# Tuning a minibinder against heat shock protein 15

The surface this binder covers on heat shock protein 15 is a patch of helices and loops rich in lysine and arginine, with a tryptophan and a few other nonpolar side chains among them. The binder is a helical protein of 85 residues.

Target sequence: MDNVRLDKWLWAARFFKTRALAKKAIDGGKVEVDGAKAKTSKAVSPGMMVRVPQGWDVLEVEVLEISEKRRGAPEAQALYRETEQSRQRRERESESRRQAREAFQHPLKRPDKRARRDIKRFQREQGDEP

Starting binder: GEEEDDEDYTEEDMIEDLVNLAGEDINSPDARREIGSLMIATLRRLYRKHGRRAVRRARRRVEEEAKDSPERLELFREMLRRAFQ

Backbone model:
Amino acid sequence: MDNVRLDKWLWAARFFKTRALAKKAIDGGKVEVDGAKAKTSKAVSPGMMVRVPQGWDVLEVEVLEISEKRRGAPEAQALYRETEQSRQRRERESESRRQAREAFQHPLKRPDKRARRDIKRFQREQGDEP
Amino acid sequence: GEEEDDEDYTEEDMIEDLVNLAGEDINSPDARREIGSLMIATLRRLYRKHGRRAVRRARRRVEEEAKDSPERLELFREMLRRAFQ
């Protein structure tokens, strides 16, 4: 077997849950092969570069092997290798999201307890006890 | 279009999609909803292109795959019901 349809390969590699979803992504211009949108299901061969959406990210992978069969995750992952550039981009974006999440977990605008105690003491010295 | 999907997405491919969907992780409500929606769409397409007998074949295959999981069987049967009312 020298090649396989792009939609079948994407499904076999587990980028999409069904072949119908893979075809829809290709027809929608979401998948690129060697830098160009894949307008039709073309044959895929080892050495081609595929850009495909994966959740929040766009992965760029090199095709290592072709398959018409969808197997388990280890076998599917053996069909491709993510490029170093794609991996580095994902790592930078993941770190940026983690840093933003930590900023939200440490609210910096809460008034401290000392400031509230000073207000109460001032009110007592004025004699405004309800 | 979508109505013109022909011999590159066959009855066996659609049945295989349904079998694989029945094996997917449904541990979250979002995953369950996504898998269910895909089941409905695939069942409707299978019926439209290949008729009632193809849907019966698909049902037998999927129920055999999911027979040890009442949750997966329930999901598939509900989606089958919703697909054809």

All structures and effects on binding here are computed predictions, not measurements. Each mutant is made from the best design so far, which I call the parent sequence, and every change is in the binder.

## 1. D13E

D13E is a predicted regression from the parent sequence. Binder D13, in helix 2, forms a salt bridge with target R19. Glutamate keeps the charge and adds a methylene, so the extra reach may fit poorly in this setting, but the mutant has no reliable pose to confirm that.

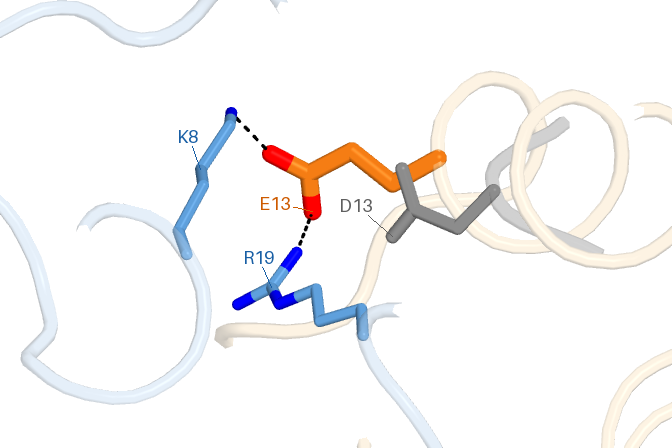
D13E, with the old side chain in gray, the new one in orange, and target K8 and R19 in blue. Each close-up shows one of several predicted models, with close polar atoms joined by dashes; some don't hold up in repeat predictions, and the text doesn't count them.

## 2. E16W/E34W

What E16W/E34W does to predicted binding is reduce it sharply. Binder E16 in helix 2 rests against target W11, and E34 in helix 3 against target K17. Tryptophans add bulk and remove negative charge opposite a positive surface, and either change could be responsible.

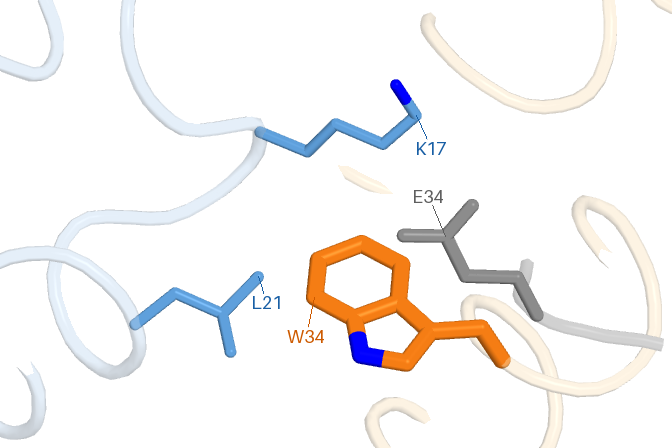
E34W overlaid on the parent's pose, with target K17 and L21.

## 3. D8N/D17S

Relative to the parent sequence, D8N/D17S is expected to bind worse. Binder D8 in helix 1 pairs with target R5 and makes a backbone hydrogen bond to R19. Binder D17 in helix 2 sits against target T18 and hydrogen bonds to the R19 backbone. Both lose their charge, and serine may be too short to reach that backbone.

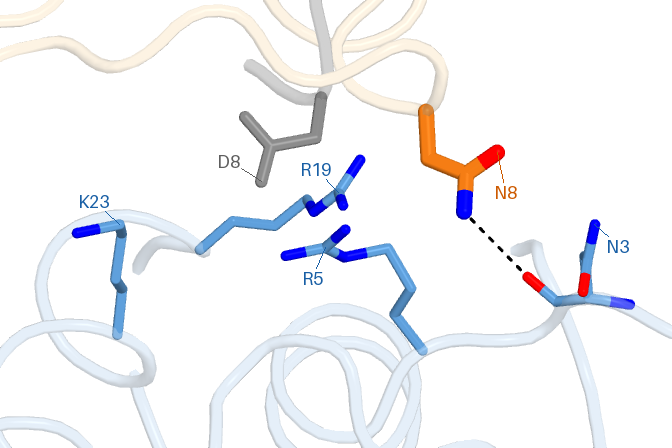
D8N with target N3, R5, R19 and K23.

## 4. D8Q/D17P

D8Q/D17P comes out as a large computed regression. The same carboxylates disappear, and proline, which lacks the amide hydrogen a helix relies on, enters helix 2. A distorted helix could explain the steeper drop, although the changes are not tested separately.

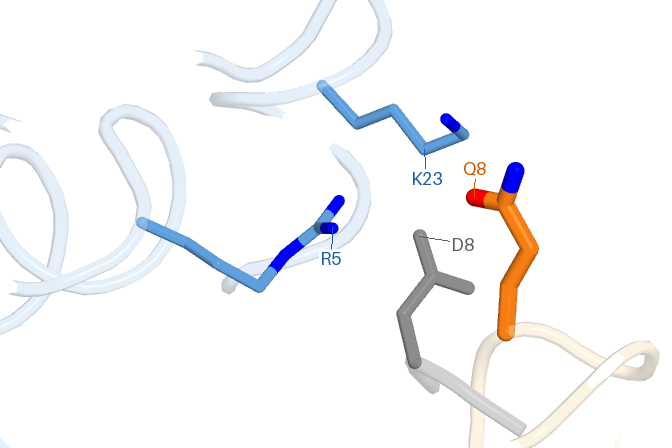
D8Q placed on the parent's pose, with target R5 and K23.

## 5. D17S/R45K

The modelled effect of D17S/R45K is to reduce binding. Binder R45 in helix 3 has no persistent target contact, and lysine preserves its charge. Since mutant 3 also carries D17S, the likelier cause is losing the aspartate's hold on the target backbone at R19.

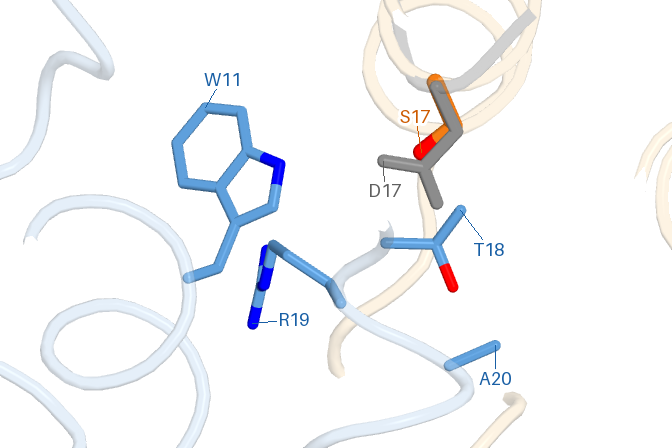
D17S overlaid on the parent's pose, with target W11, T18, R19 and A20.

## 6. L38Q

Compared with the parent sequence, L38Q is predicted to bind worse. Binder L38 in helix 3 lies against target K17 and L21. A leucine and the hydrocarbon stem of a lysine offer a greasy surface, which a polar amide presumably suits less well.

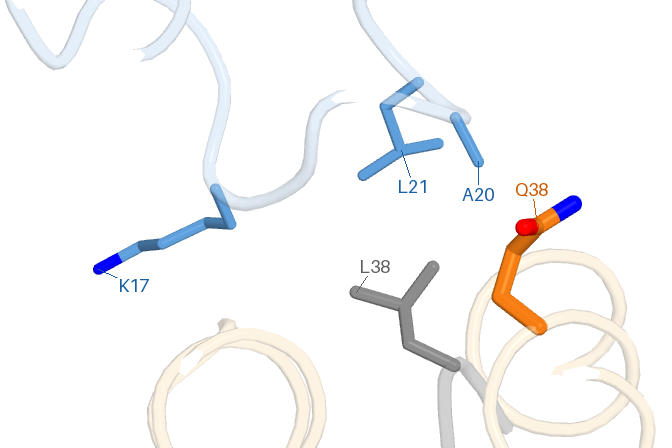
L38Q with target K17, A20 and L21.

## 7. D8Y

D8Y makes no real difference to predicted binding, so it is not kept. Tyrosine gives up the salt bridge to target R5 but still leans on that residue and retains the backbone hydrogen bond to target R19. The charge at position 8 looks dispensable, perhaps because a ring can also sit comfortably against arginine.

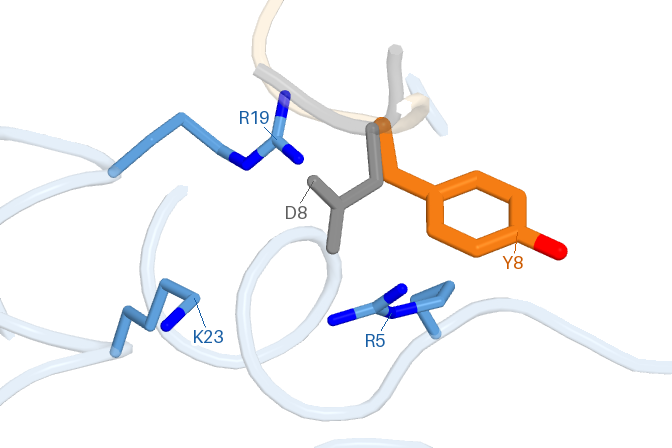
D8Y with target R5, R19 and K23.

## 8. D5H

What D5H does to modelled binding is essentially nothing. Binder D5 in helix 1 touches target K23, whereas histidine finds no lasting partner. Binder Y9 meanwhile trades target R19 for K23, which may compensate. The parent sequence stays.

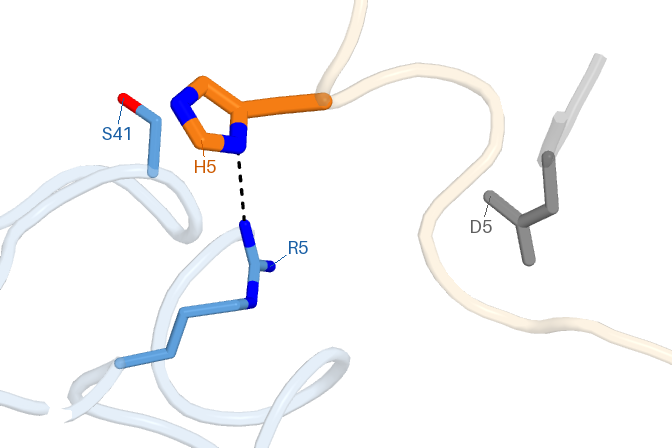
D5H with target R5 and S41, the parent binder overlaid on the mutant's pose.

## 9. N20F

Relative to the parent sequence, N20F is expected to bind far worse. Binder N20 in helix 2 sits against target R70, and the mutant cannot be placed with confidence. A phenyl ring may be too large for this spot, and it has no polar group to offer the arginine.

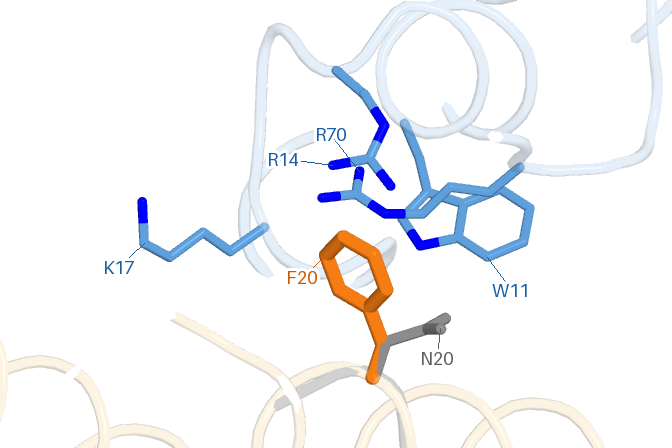
N20F placed on the parent's pose, with target W11, R14, K17 and R70.

## 10. D8T/L38Y

D8T/L38Y is a computed tie with the parent sequence and is not carried forward. Binder T8 touches target R5 without a salt bridge and hydrogen bonds to K23, while binder Y38 still covers target K17 and L21. The pose shifts, with binder E24 gaining a salt bridge to target K17 and binder Y9 leaving target R19. Tyrosine may supply the nonpolar surface that glutamine lacks, though gains and losses could also be cancelling.

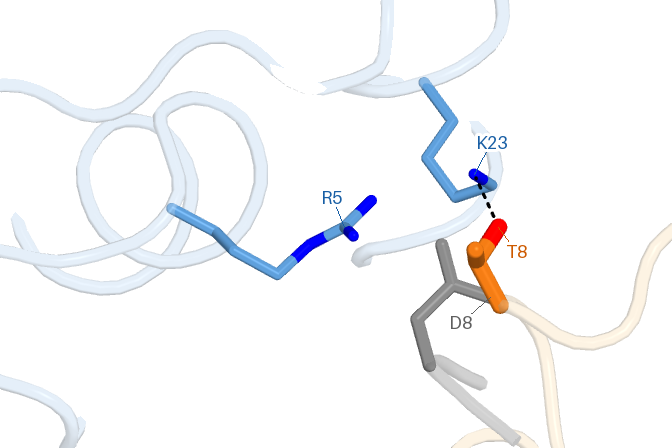
D8T with target R5 and K23.

## 11. E24F

The predicted effect of E24F is to reduce binding greatly. Binder E24, in the loop after helix 2, contacts target K17 and forms a salt bridge with R70. Phenylalanine cannot make that pairing, which probably leaves this basic corner without a countercharge.

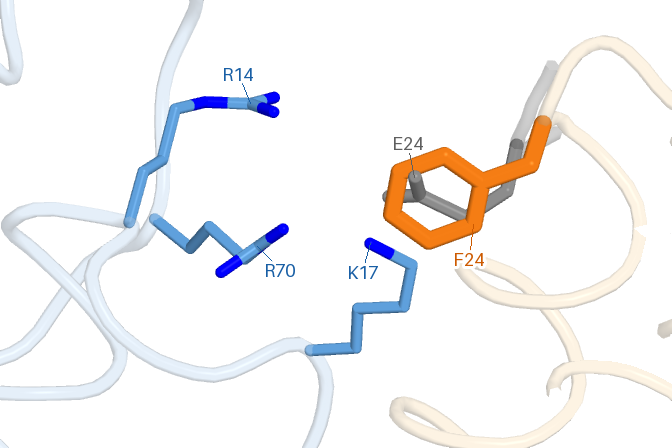
E24F overlaid on the parent's pose, with target R14, K17 and R70.

## 12. N20S

Compared with the parent sequence, N20S is predicted to bind better. Where asparagine only rests against target R70, serine hydrogen bonds to it and also fits against target W11. Binder Y9 loses its contact with target R19. Taken with N20F, this suggests a tight space suited to a small polar side chain. N20S joins the parent sequence.

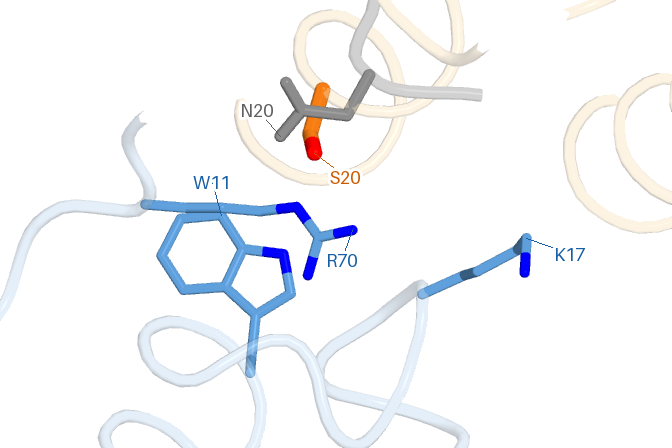
N20S with target W11, K17 and R70.

## 13. Y9E/L21E

Y9E/L21E is a large predicted step back from the new parent sequence. Binder Y9, in a loop, covers target A20, and binder L21 in helix 2 covers target T18. Both partners are uncharged, so the glutamates probably sacrifice nonpolar contact for little return, even on a positive target. Their separate costs are unknown.

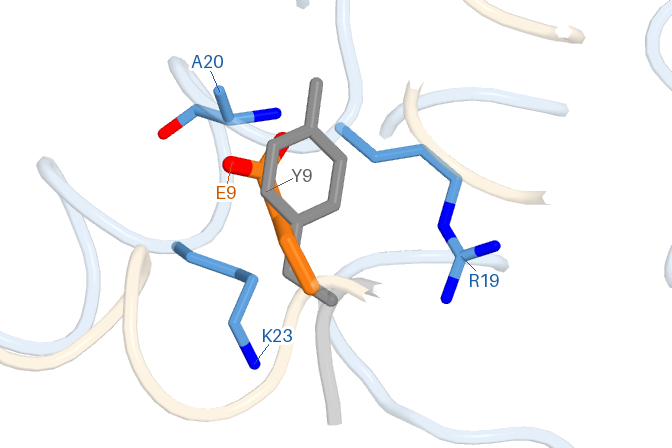
Y9E placed on the parent's pose, with target R19, A20 and K23.

## 14. E24K

What E24K does to computed binding is cut it severely. In the current parent sequence, binder E24 forms salt bridges with target R14 and R70, and lysine would face them with a like charge. Together with E24F, this points to a need for the negative charge.

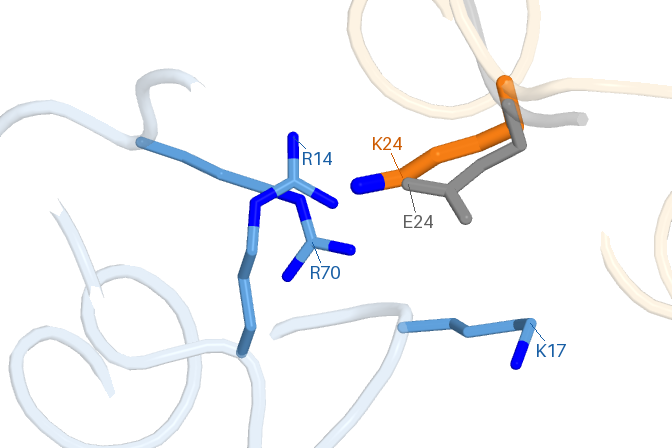
E24K overlaid on the parent's pose, with target R14, K17 and R70.

## 15. D13E/G23A

Relative to the parent sequence, D13E/G23A is expected to bind far better, and both changes are kept. Binder E13 retains the salt bridge to target R19 and reaches K23 for another, despite coming close to the negative target D7. Binder A23, like the glycine it replaces, makes no stable target contact, but alanine favors helices and may steady helix 2.

D13E alone is a predicted loss in mutant 1. The difference could come from G23A, from the inherited N20S, or from their combination, so no single change gets the credit.

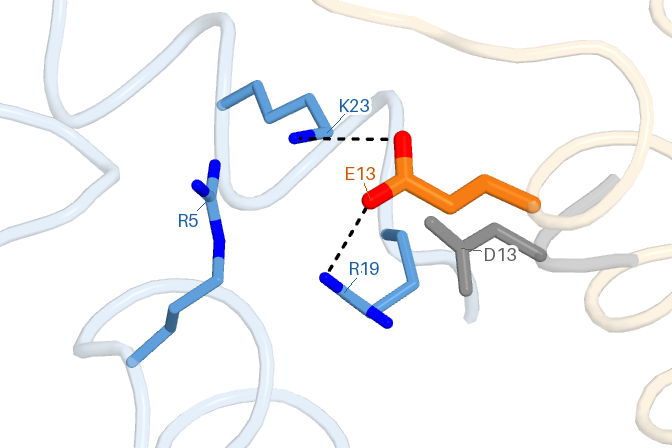
D13E with target R5, R19 and K23.

## 16. S28T

S28T leaves predicted binding about where it is and is not adopted. This binder loop position has no regular contact with the target as either serine or threonine, so the added methyl presumably has little to affect.

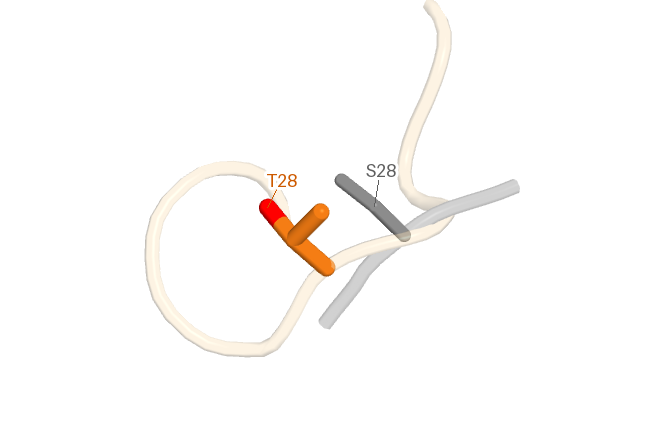
S28T, with no target residue near enough to draw.

## 17. R72K

R72K does essentially nothing to modelled binding, and the parent sequence stands. The change keeps a positive charge in binder helix 5, where neither side chain engages the target.

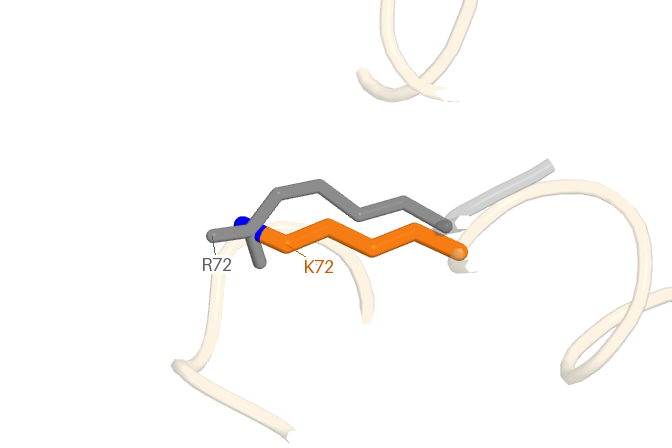
R72K, with no target residue close enough to show.

## 18. E13Q/E16V

Compared with the parent sequence, E13Q/E16V is predicted to bind far worse. Binder E13 pairs with target R19 and K23, and binder E16 now pairs with R19 as well as lying against target W11. Neither replacement can form a salt bridge, and valine is also a poor helix former. Lost charge pairing is a plausible cause, but the blame cannot be divided.

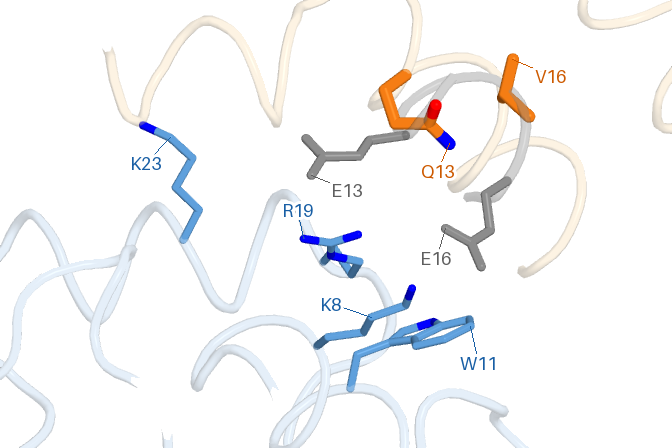
E13Q/E16V with target K8, W11, R19 and K23.

## 19. S20F/K67R

S20F/K67R is a large computed regression. Binder S20 hydrogen bonds to target W11 and R70, and phenylalanine replaces its hydroxyl with a bulky ring. K67R is a conservative change at a loop position with no consistent target contact, so S20F is the likelier cause, in line with N20F.

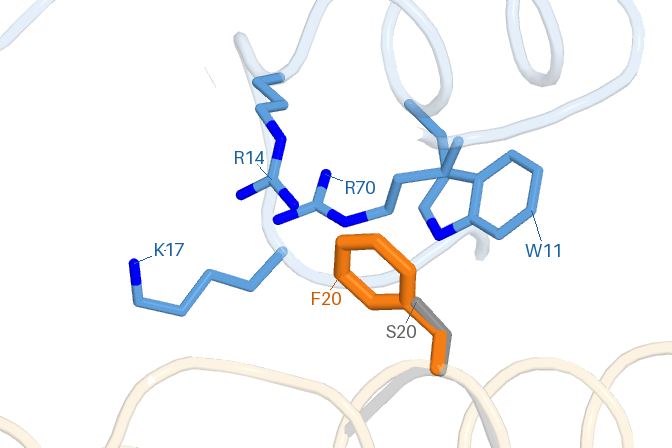
S20F placed on the parent's pose, with target W11, R14, K17 and R70.

## What this target wants

The best design is mutant 15, which carries D13E/N20S/G23A. It has a confidently modelled interface and is predicted to bind far better than the start.

Final binder: GEEEDDEDYTEEEMIEDLVSLAAEDINSPDARREIGSLMIATLRRLYRKHGRRAVRRARRRVEEEAKDSPERLELFREMLRRAFQ

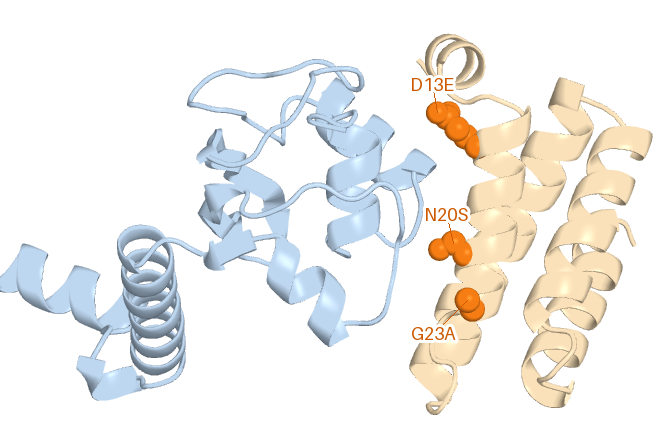
The final complex, with the target in pale blue, the binder in pale orange, and the side chains changed by D13E/N20S/G23A as orange spheres.

The predictions favor well-placed acidic side chains along binder helix 2 and the following loop. Binder E13 pairs with target R19 and K23, E16 with target R19, and E24 with target R14 and R70, while D17 hydrogen bonds to the target backbone at R19 and A20. Binder position 20 does best with a small polar serine against target W11 and R70. Glutamate at 13 is favored only in the design that also has S20 and A23.

Around those charges, the models favor keeping nonpolar contact: binder Y9 on target A20 and K23, binder L21 on target T18, and binder I35 and L38 on target K17, with L38 also reaching target L21. Binder positions 5, 8, 28 and 72 tolerate the single changes tried, without predicted gain.

The predictions argue against a bulky ring at binder position 20, a neutral or reversed charge at 24, and glutamine at 38. On the less direct evidence of paired changes, they also disfavor removing the helix 2 carboxylates, putting proline in that helix, and trading nonpolar contacts for extra negative charge.